Biochemist: The target is a GAF domain-containing protein from Kwoniella, possibly just one domain of it.

Target sequence: MAQAPPTQISRPDVSAPNPPVFDDIAQKSKEAFDYVDLTILQWIDERHALKRIYSTAPENYPVGGEKIMTKGAPWPETVVKRHEPYASYDTEELQATYVDTPYLTAMGVHQCICVPIFDKSGNTVAALNFLGAKDQWDQSIIPGMQELAKAQGTDAFNRFIASR

Starting minibinder: MFNLDKEEYKEVQKLLIKFSKELIKFNRGKITEKEFIEFLEKFNKEEIYYIYEFAKAAKFIGAEKYLKELLEELDKQ

Structural biologist: All the structures and binding effects we discuss are predictions, not measurements.

Biochemist: The first round swaps Ile61Val in the binder's fourth helix. What happens?

Structural biologist: Ile61 has no steady contact with the target, and computed binding stays about level. Valine makes none either, which probably explains the indifference. The starting sequence remains the best design so far.

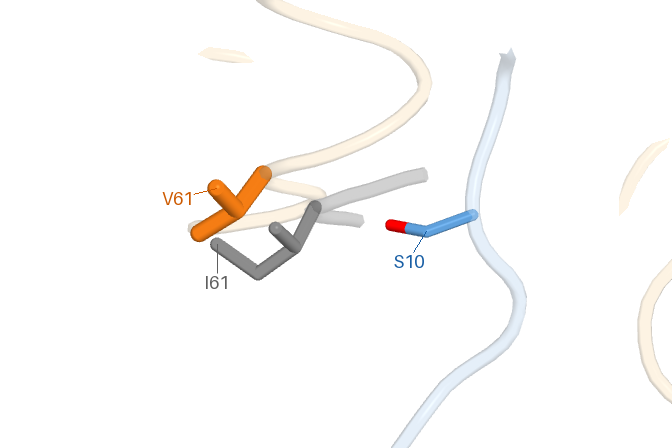
Ile61Val near target Ser10, with the old side chain gray, the new one orange and target residues blue. Each close-up shows one of several predicted models, with close polar atoms joined by dashes; the discussion ignores those that don't recur across predictions.

Biochemist: What about Phe54Tyr, in the third helix?

Structural biologist: Phe54 rests against target Asp100 and Pro102. The modelled interaction hardly changes, so the swap is dropped. Tyrosine keeps Pro102 and hydrogen-bonds to the target's Tyr103 backbone but loses Asp100, perhaps an even trade.

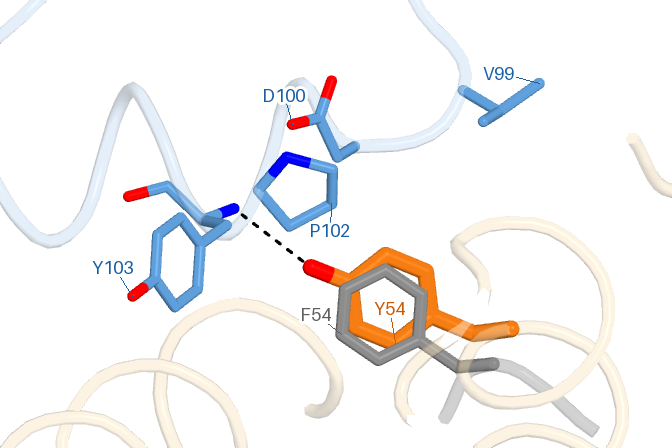
Phe54Tyr with target Val99, Asp100, Pro102 and Tyr103.

Biochemist: And Leu16Tyr, in the first helix?

Structural biologist: Leu16 lies against target Pro102. Computed binding goes down sharply, and no reliable bound arrangement emerges. A rigid ring may not fit where leucine does. We keep leucine.

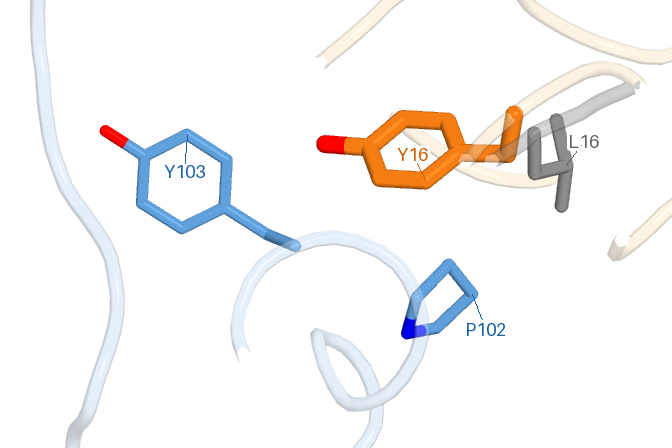
Leu16Tyr overlaid on the earlier design's pose, with target Pro102 and Tyr103.

Biochemist: How does Tyr9Thr/Arg28Tyr/Lys59Ile fare?

Structural biologist: Binder Tyr9 grazes target Gln95, Arg28 meets target Glu59, and Lys59 has no lasting partner. The set is predicted to diminish binding greatly and is discarded. Its placement is uncertain. Losing a positive charge beside the glutamate could matter, but no swap can be singled out.

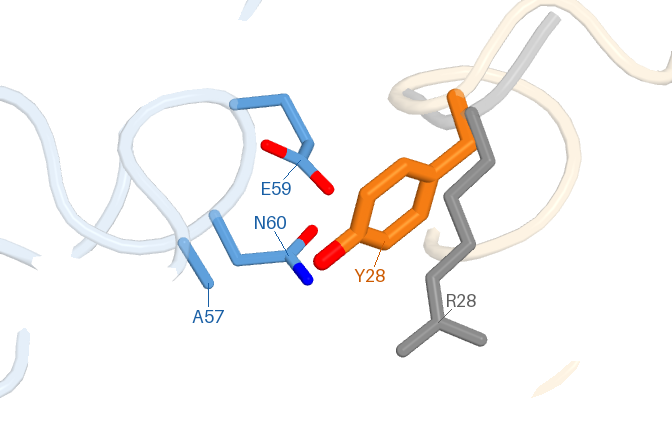
Arg28Tyr overlaid on the earlier design's pose, with target Ala57, Glu59 and Asn60.

Biochemist: What comes of Ser20Trp/Ile24Leu/Ala57Trp?

Structural biologist: Ser20 touches target Tyr103, Ile24 covers Tyr103, Ala106 and Met107, and binder Ala57 brushes target Val99. The modelled interaction gets much weaker, with no dependable pose. Tryptophans replacing small residues could crowd the interface, though the swaps aren't separated here. None is kept.

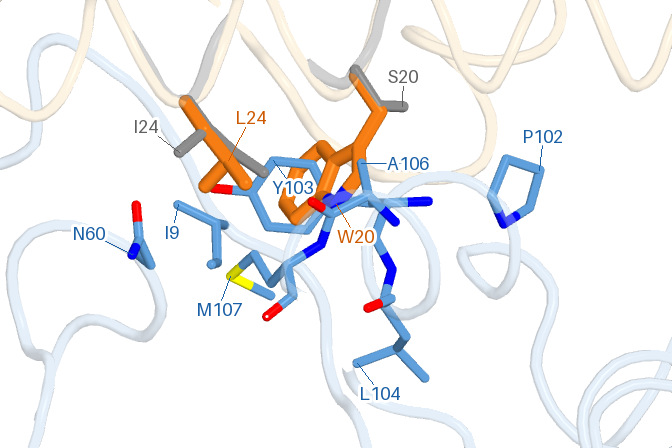
Ser20Trp/Ile24Leu overlaid on the earlier design's pose, with target residues including Pro102, Tyr103, Ala106 and Met107.

Biochemist: Back at position 16, what does Leu16Phe do?

Structural biologist: It again replaces the leucine on target Pro102. Computed binding goes down steeply and the pose is unsettled, so leucine stays. Phenylalanine lacks tyrosine's hydroxyl, which suggests the ring itself is the trouble.

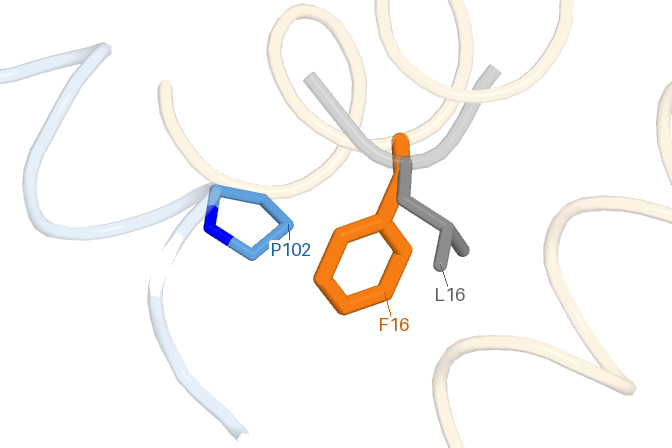
Leu16Phe beside target Pro102.

Biochemist: Next is Leu23Phe/Phe26Tyr/Phe54Tyr.

Structural biologist: Leu23 leans on target Tyr103. Phe26 lies along target Arg11 and forms a backbone hydrogen bond with it, while Phe54 meets Asp100 and Pro102. The modelled interaction gets far weaker, and the set is dropped. Yet Phe23 still touches Tyr103, Tyr26 keeps Arg11 and adds packing and a hydrogen bond at target Ile9, and Tyr54 behaves as before. These contacts don't explain the loss. Since Phe54Tyr alone is neutral, suspicion falls on the other swaps or the combination.

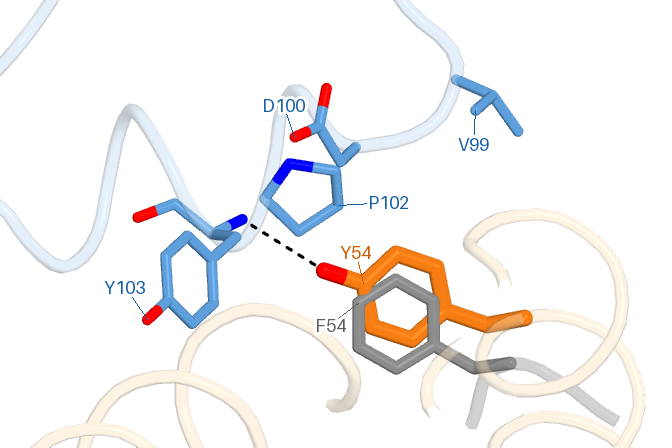
Phe54Tyr with target Val99, Asp100, Pro102 and Tyr103.

Biochemist: And Met1Glu/Gln13Leu/Ala58Leu?

Structural biologist: Met1 skims target Val99, Gln13 skims Gln95 and Pro102, and Ala58 sits against target Asp100. Together the swaps are predicted to diminish binding severely, leaving no trustworthy pose. Leucine might be too large beside Asp100, but the others could contribute. We carry none forward.

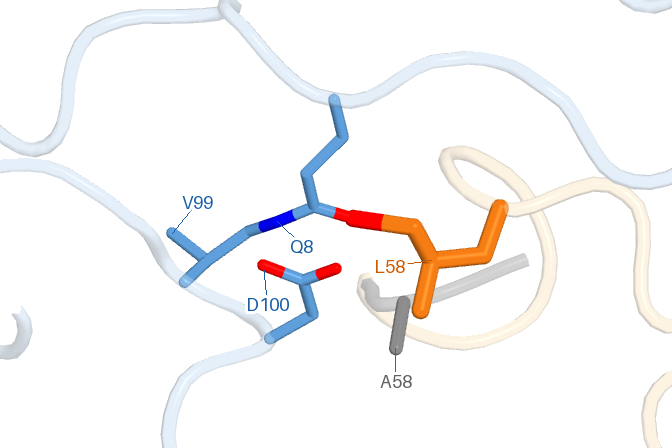
Ala58Leu with target Gln8, Val99 and Asp100.

Biochemist: What does Ala58Arg do by itself?

Structural biologist: It replaces that small methyl group next to target Asp100. Computed binding goes down a long way, so alanine stays. Arginine does form a salt bridge with Asp100, and the contacts show no obvious cause. Perhaps accommodating a long side chain costs more than the charge pair returns.

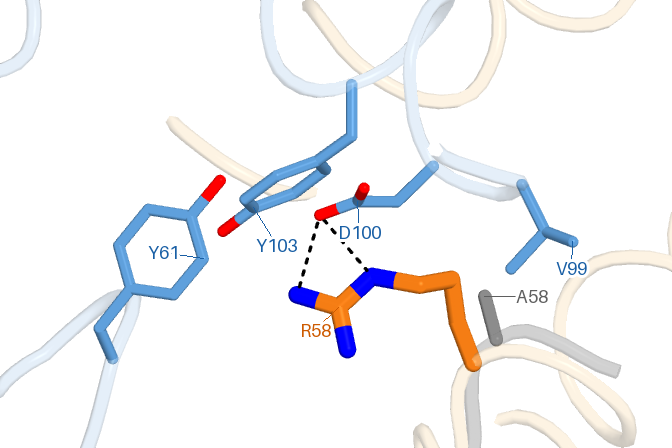
Ala58Arg with target Tyr61, Val99, Asp100 and Tyr103.

Biochemist: How about Ile24Val/Ala58Tyr/Gly62Leu?

Structural biologist: Ile24 spans target Tyr103, Ala106 and Met107, Ala58 adjoins Asp100, and Gly62 has no regular target contact. The modelled interaction gets much weaker, the placement is unreliable, and the set is discarded. The cause isn't isolated, but every larger residue tried at 58 accompanies a loss, suggesting limited room.

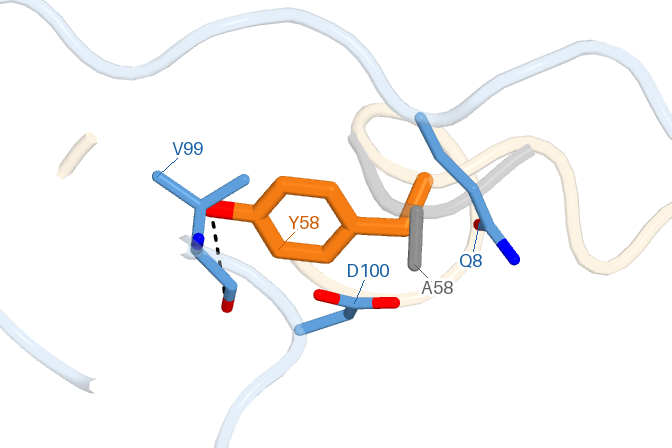
Ala58Tyr with target Gln8, Val99 and Asp100.

Biochemist: What follows from Lys21Glu, in the first helix?

Structural biologist: Lys21 touches target Ala106. Computed binding is essentially unchanged, and we still hold the starting design. Glutamate touches Ala106 too, so charge seems unimportant against this small nonpolar partner.

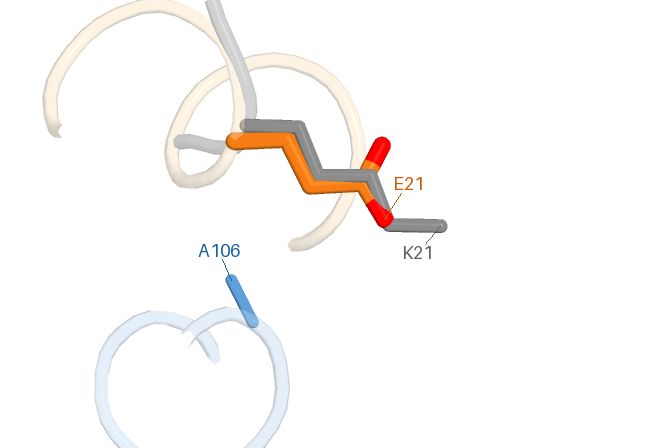
Lys21Glu beside target Ala106.

Biochemist: And Ile17Lys, one helical turn away?

Structural biologist: Ile17 contacts target Pro102 and Thr105. The swap is predicted to boost binding, and this becomes the best design so far. Lysine keeps Thr105 and trades Pro102 for Ala106. Its flexible chain may pack there while leaving the charge in water. Binder Ser20 and Ile31 gain hydrogen bonds and Ile37 meets target Ile9, but those contacts also appear in neutral rounds, so they hardly explain the gain.

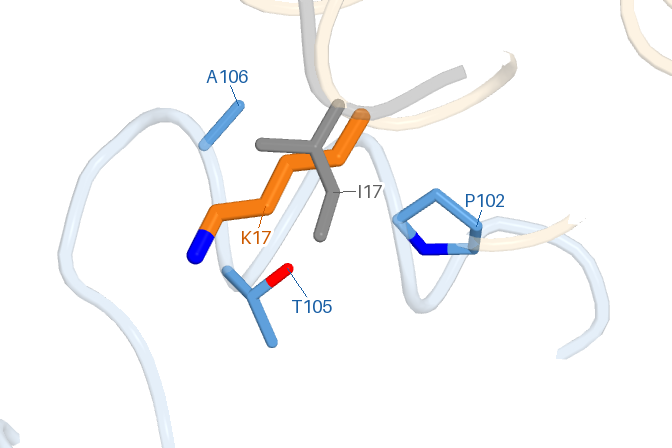
Ile17Lys with target Pro102, Thr105 and Ala106.

Biochemist: With Lys17 in place, what about Phe36Asp in the second helix?

Structural biologist: Phe36 presses against target Ile9. Computed binding goes down heavily, with no convincing pose, so the swap is dropped. A short, charged aspartate is probably a poor cover for a greasy isoleucine, and may also disturb the binder's own packing.

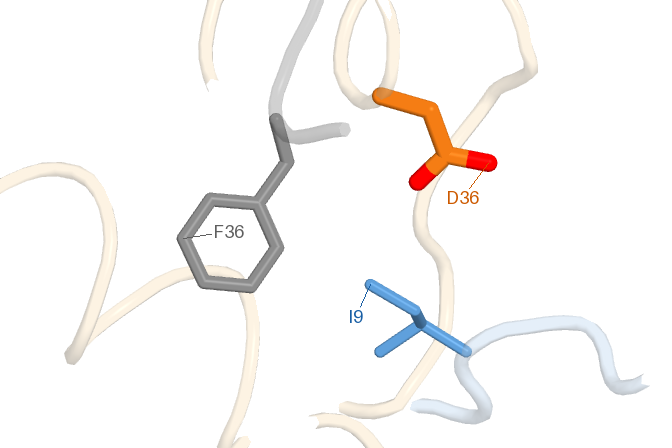
Phe36Asp overlaid on the earlier design's pose, with target Ile9.

Biochemist: And Glu33Ala, in the same helix?

Structural biologist: Glu33 lies against target Gln8 and hydrogen-bonds to the backbone of Ile9. The modelled interaction gets far weaker, so glutamate stays. Alanine only grazes those residues and lacks the bond. Glutamate's length or charge may help hold this target loop.

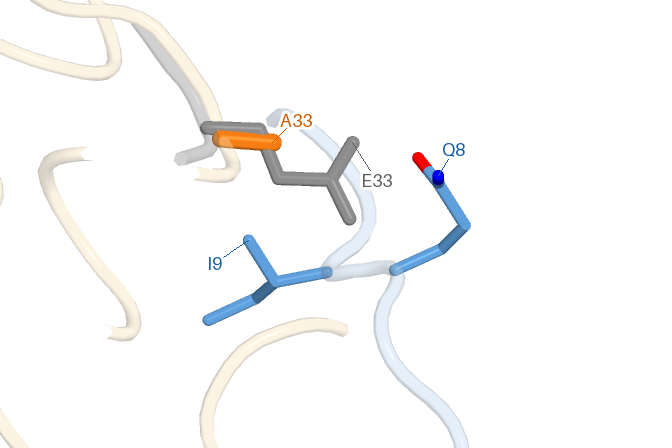
Glu33Ala with target Gln8 and Ile9.

Biochemist: What about Glu33Ser?

Structural biologist: It replaces the same link to target Gln8 and Ile9, and is predicted to diminish binding greatly, so it is also dropped. Serine preserves both the packing and the hydrogen bond, leaving the loss unexplained by contacts. Apparently that bond alone is not enough.

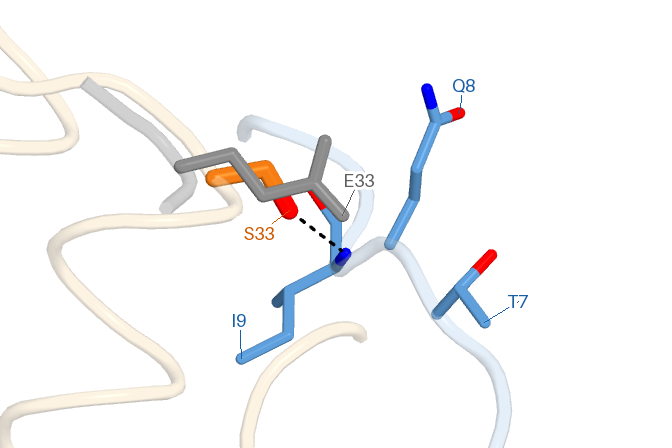
Glu33Ser with target Thr7, Gln8 and Ile9.

Biochemist: How does Ile24Leu/Phe36Met/Lys59Gln fare?

Structural biologist: Ile24 covers target Tyr103, Ala106 and Met107, Phe36 meets target Ile9, and Lys59 has no steady partner. Computed binding goes up, making this the best design so far. Leu24 and Met36 keep those nonpolar contacts, and Gln59 hydrogen-bonds to the backbone of target Glu66. Elsewhere, binder Asn27 bonds to Tyr103, Ser20 reaches Pro102 and Glu33 packs against Ile9, while Lys17 and Lys21 lose their target contacts. The binder may be settling into a better fit, though no single swap earns the credit. Leucine at 24 is evidently tolerable, which points toward the tryptophans in the earlier set.

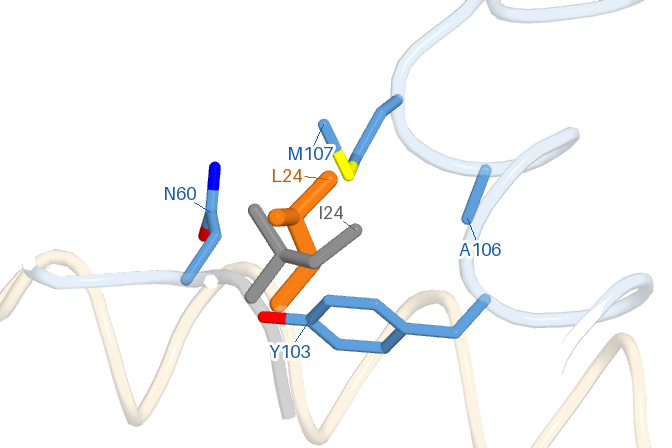
Ile24Leu with target Asn60, Tyr103, Ala106 and Met107.

Biochemist: On that design, what does Glu33Arg/Phe54Arg/Phe60Leu do?

Structural biologist: Glu33 holds target Gln8 and Ile9, Phe54 rests on Asp100 and Pro102, and Phe60 touches Tyr103. The modelled interaction gets much weaker, no clear pose remains, and the set is discarded. Reversing the charge at 33 or removing the aromatic rings could each be responsible.

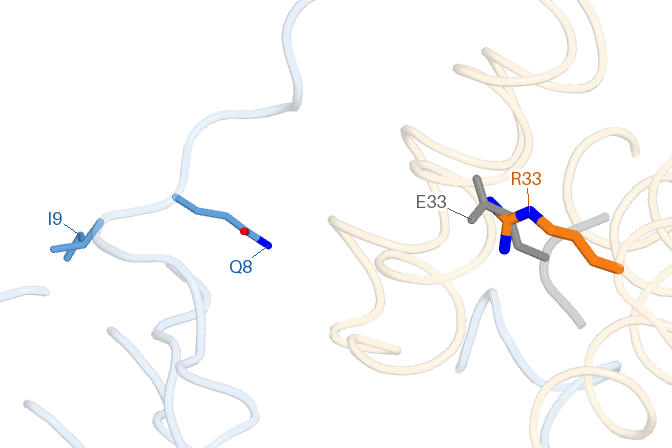
Glu33Arg with target Gln8 and Ile9.

Biochemist: Which design is best overall?

Structural biologist: The one carrying Ile17Lys/Ile24Leu/Phe36Met/Lys59Gln. Its computed binding is far stronger than at the start, and its interface is confidently predicted.

Final sequence: MFNLDKEEYKEVQKLLKKFSKELLKFNRGKITEKEMIEFLEKFNKEEIYYIYEFAKAAQFIGAEKYLKELLEELDKQ

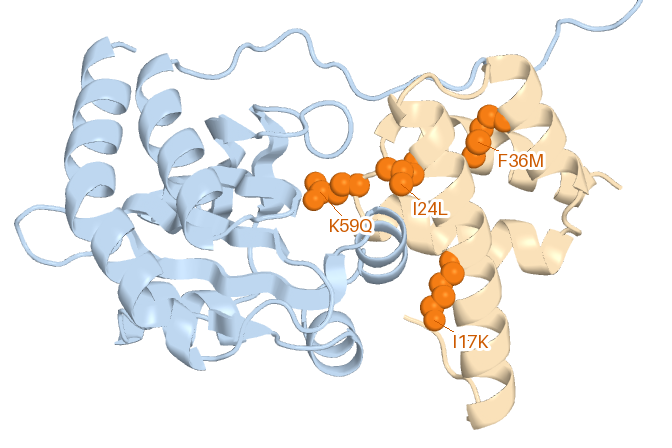
The whole final complex, with the target pale blue, the binder pale orange and side chains that differ from the start as orange spheres.

Biochemist: So what does this target want from a binder?

Structural biologist: The predictions favor close, mostly nonpolar packing around target Pro102, Tyr103, Ala106 and Met107. The binder supplies it through Leu16, Leu23, Leu24, Phe60 and an aromatic ring at 54, with Ser20 and Asn27 adding hydrogen bonds to Tyr103. Small alanines at 57 and 58 sit against target Val99 and Asp100.

They also favor gripping the target loop from Gln8 to Pro12. Binder Phe26 and Ile31 make backbone hydrogen bonds with Arg11, Glu33 bonds to Ile9, and Met36, Ile37 and Tyr66 pack around that isoleucine. Lysine is preferred to isoleucine at 17, even without a lasting contact, and Gln59 offers a polar link to target Glu66.

The predictions argue against rings at 16, aspartate at 36, short replacements for Glu33 and bulk at 58, and less directly against tryptophans at 20 and 57. An added salt bridge or hydrogen bond does not by itself mean stronger predicted binding.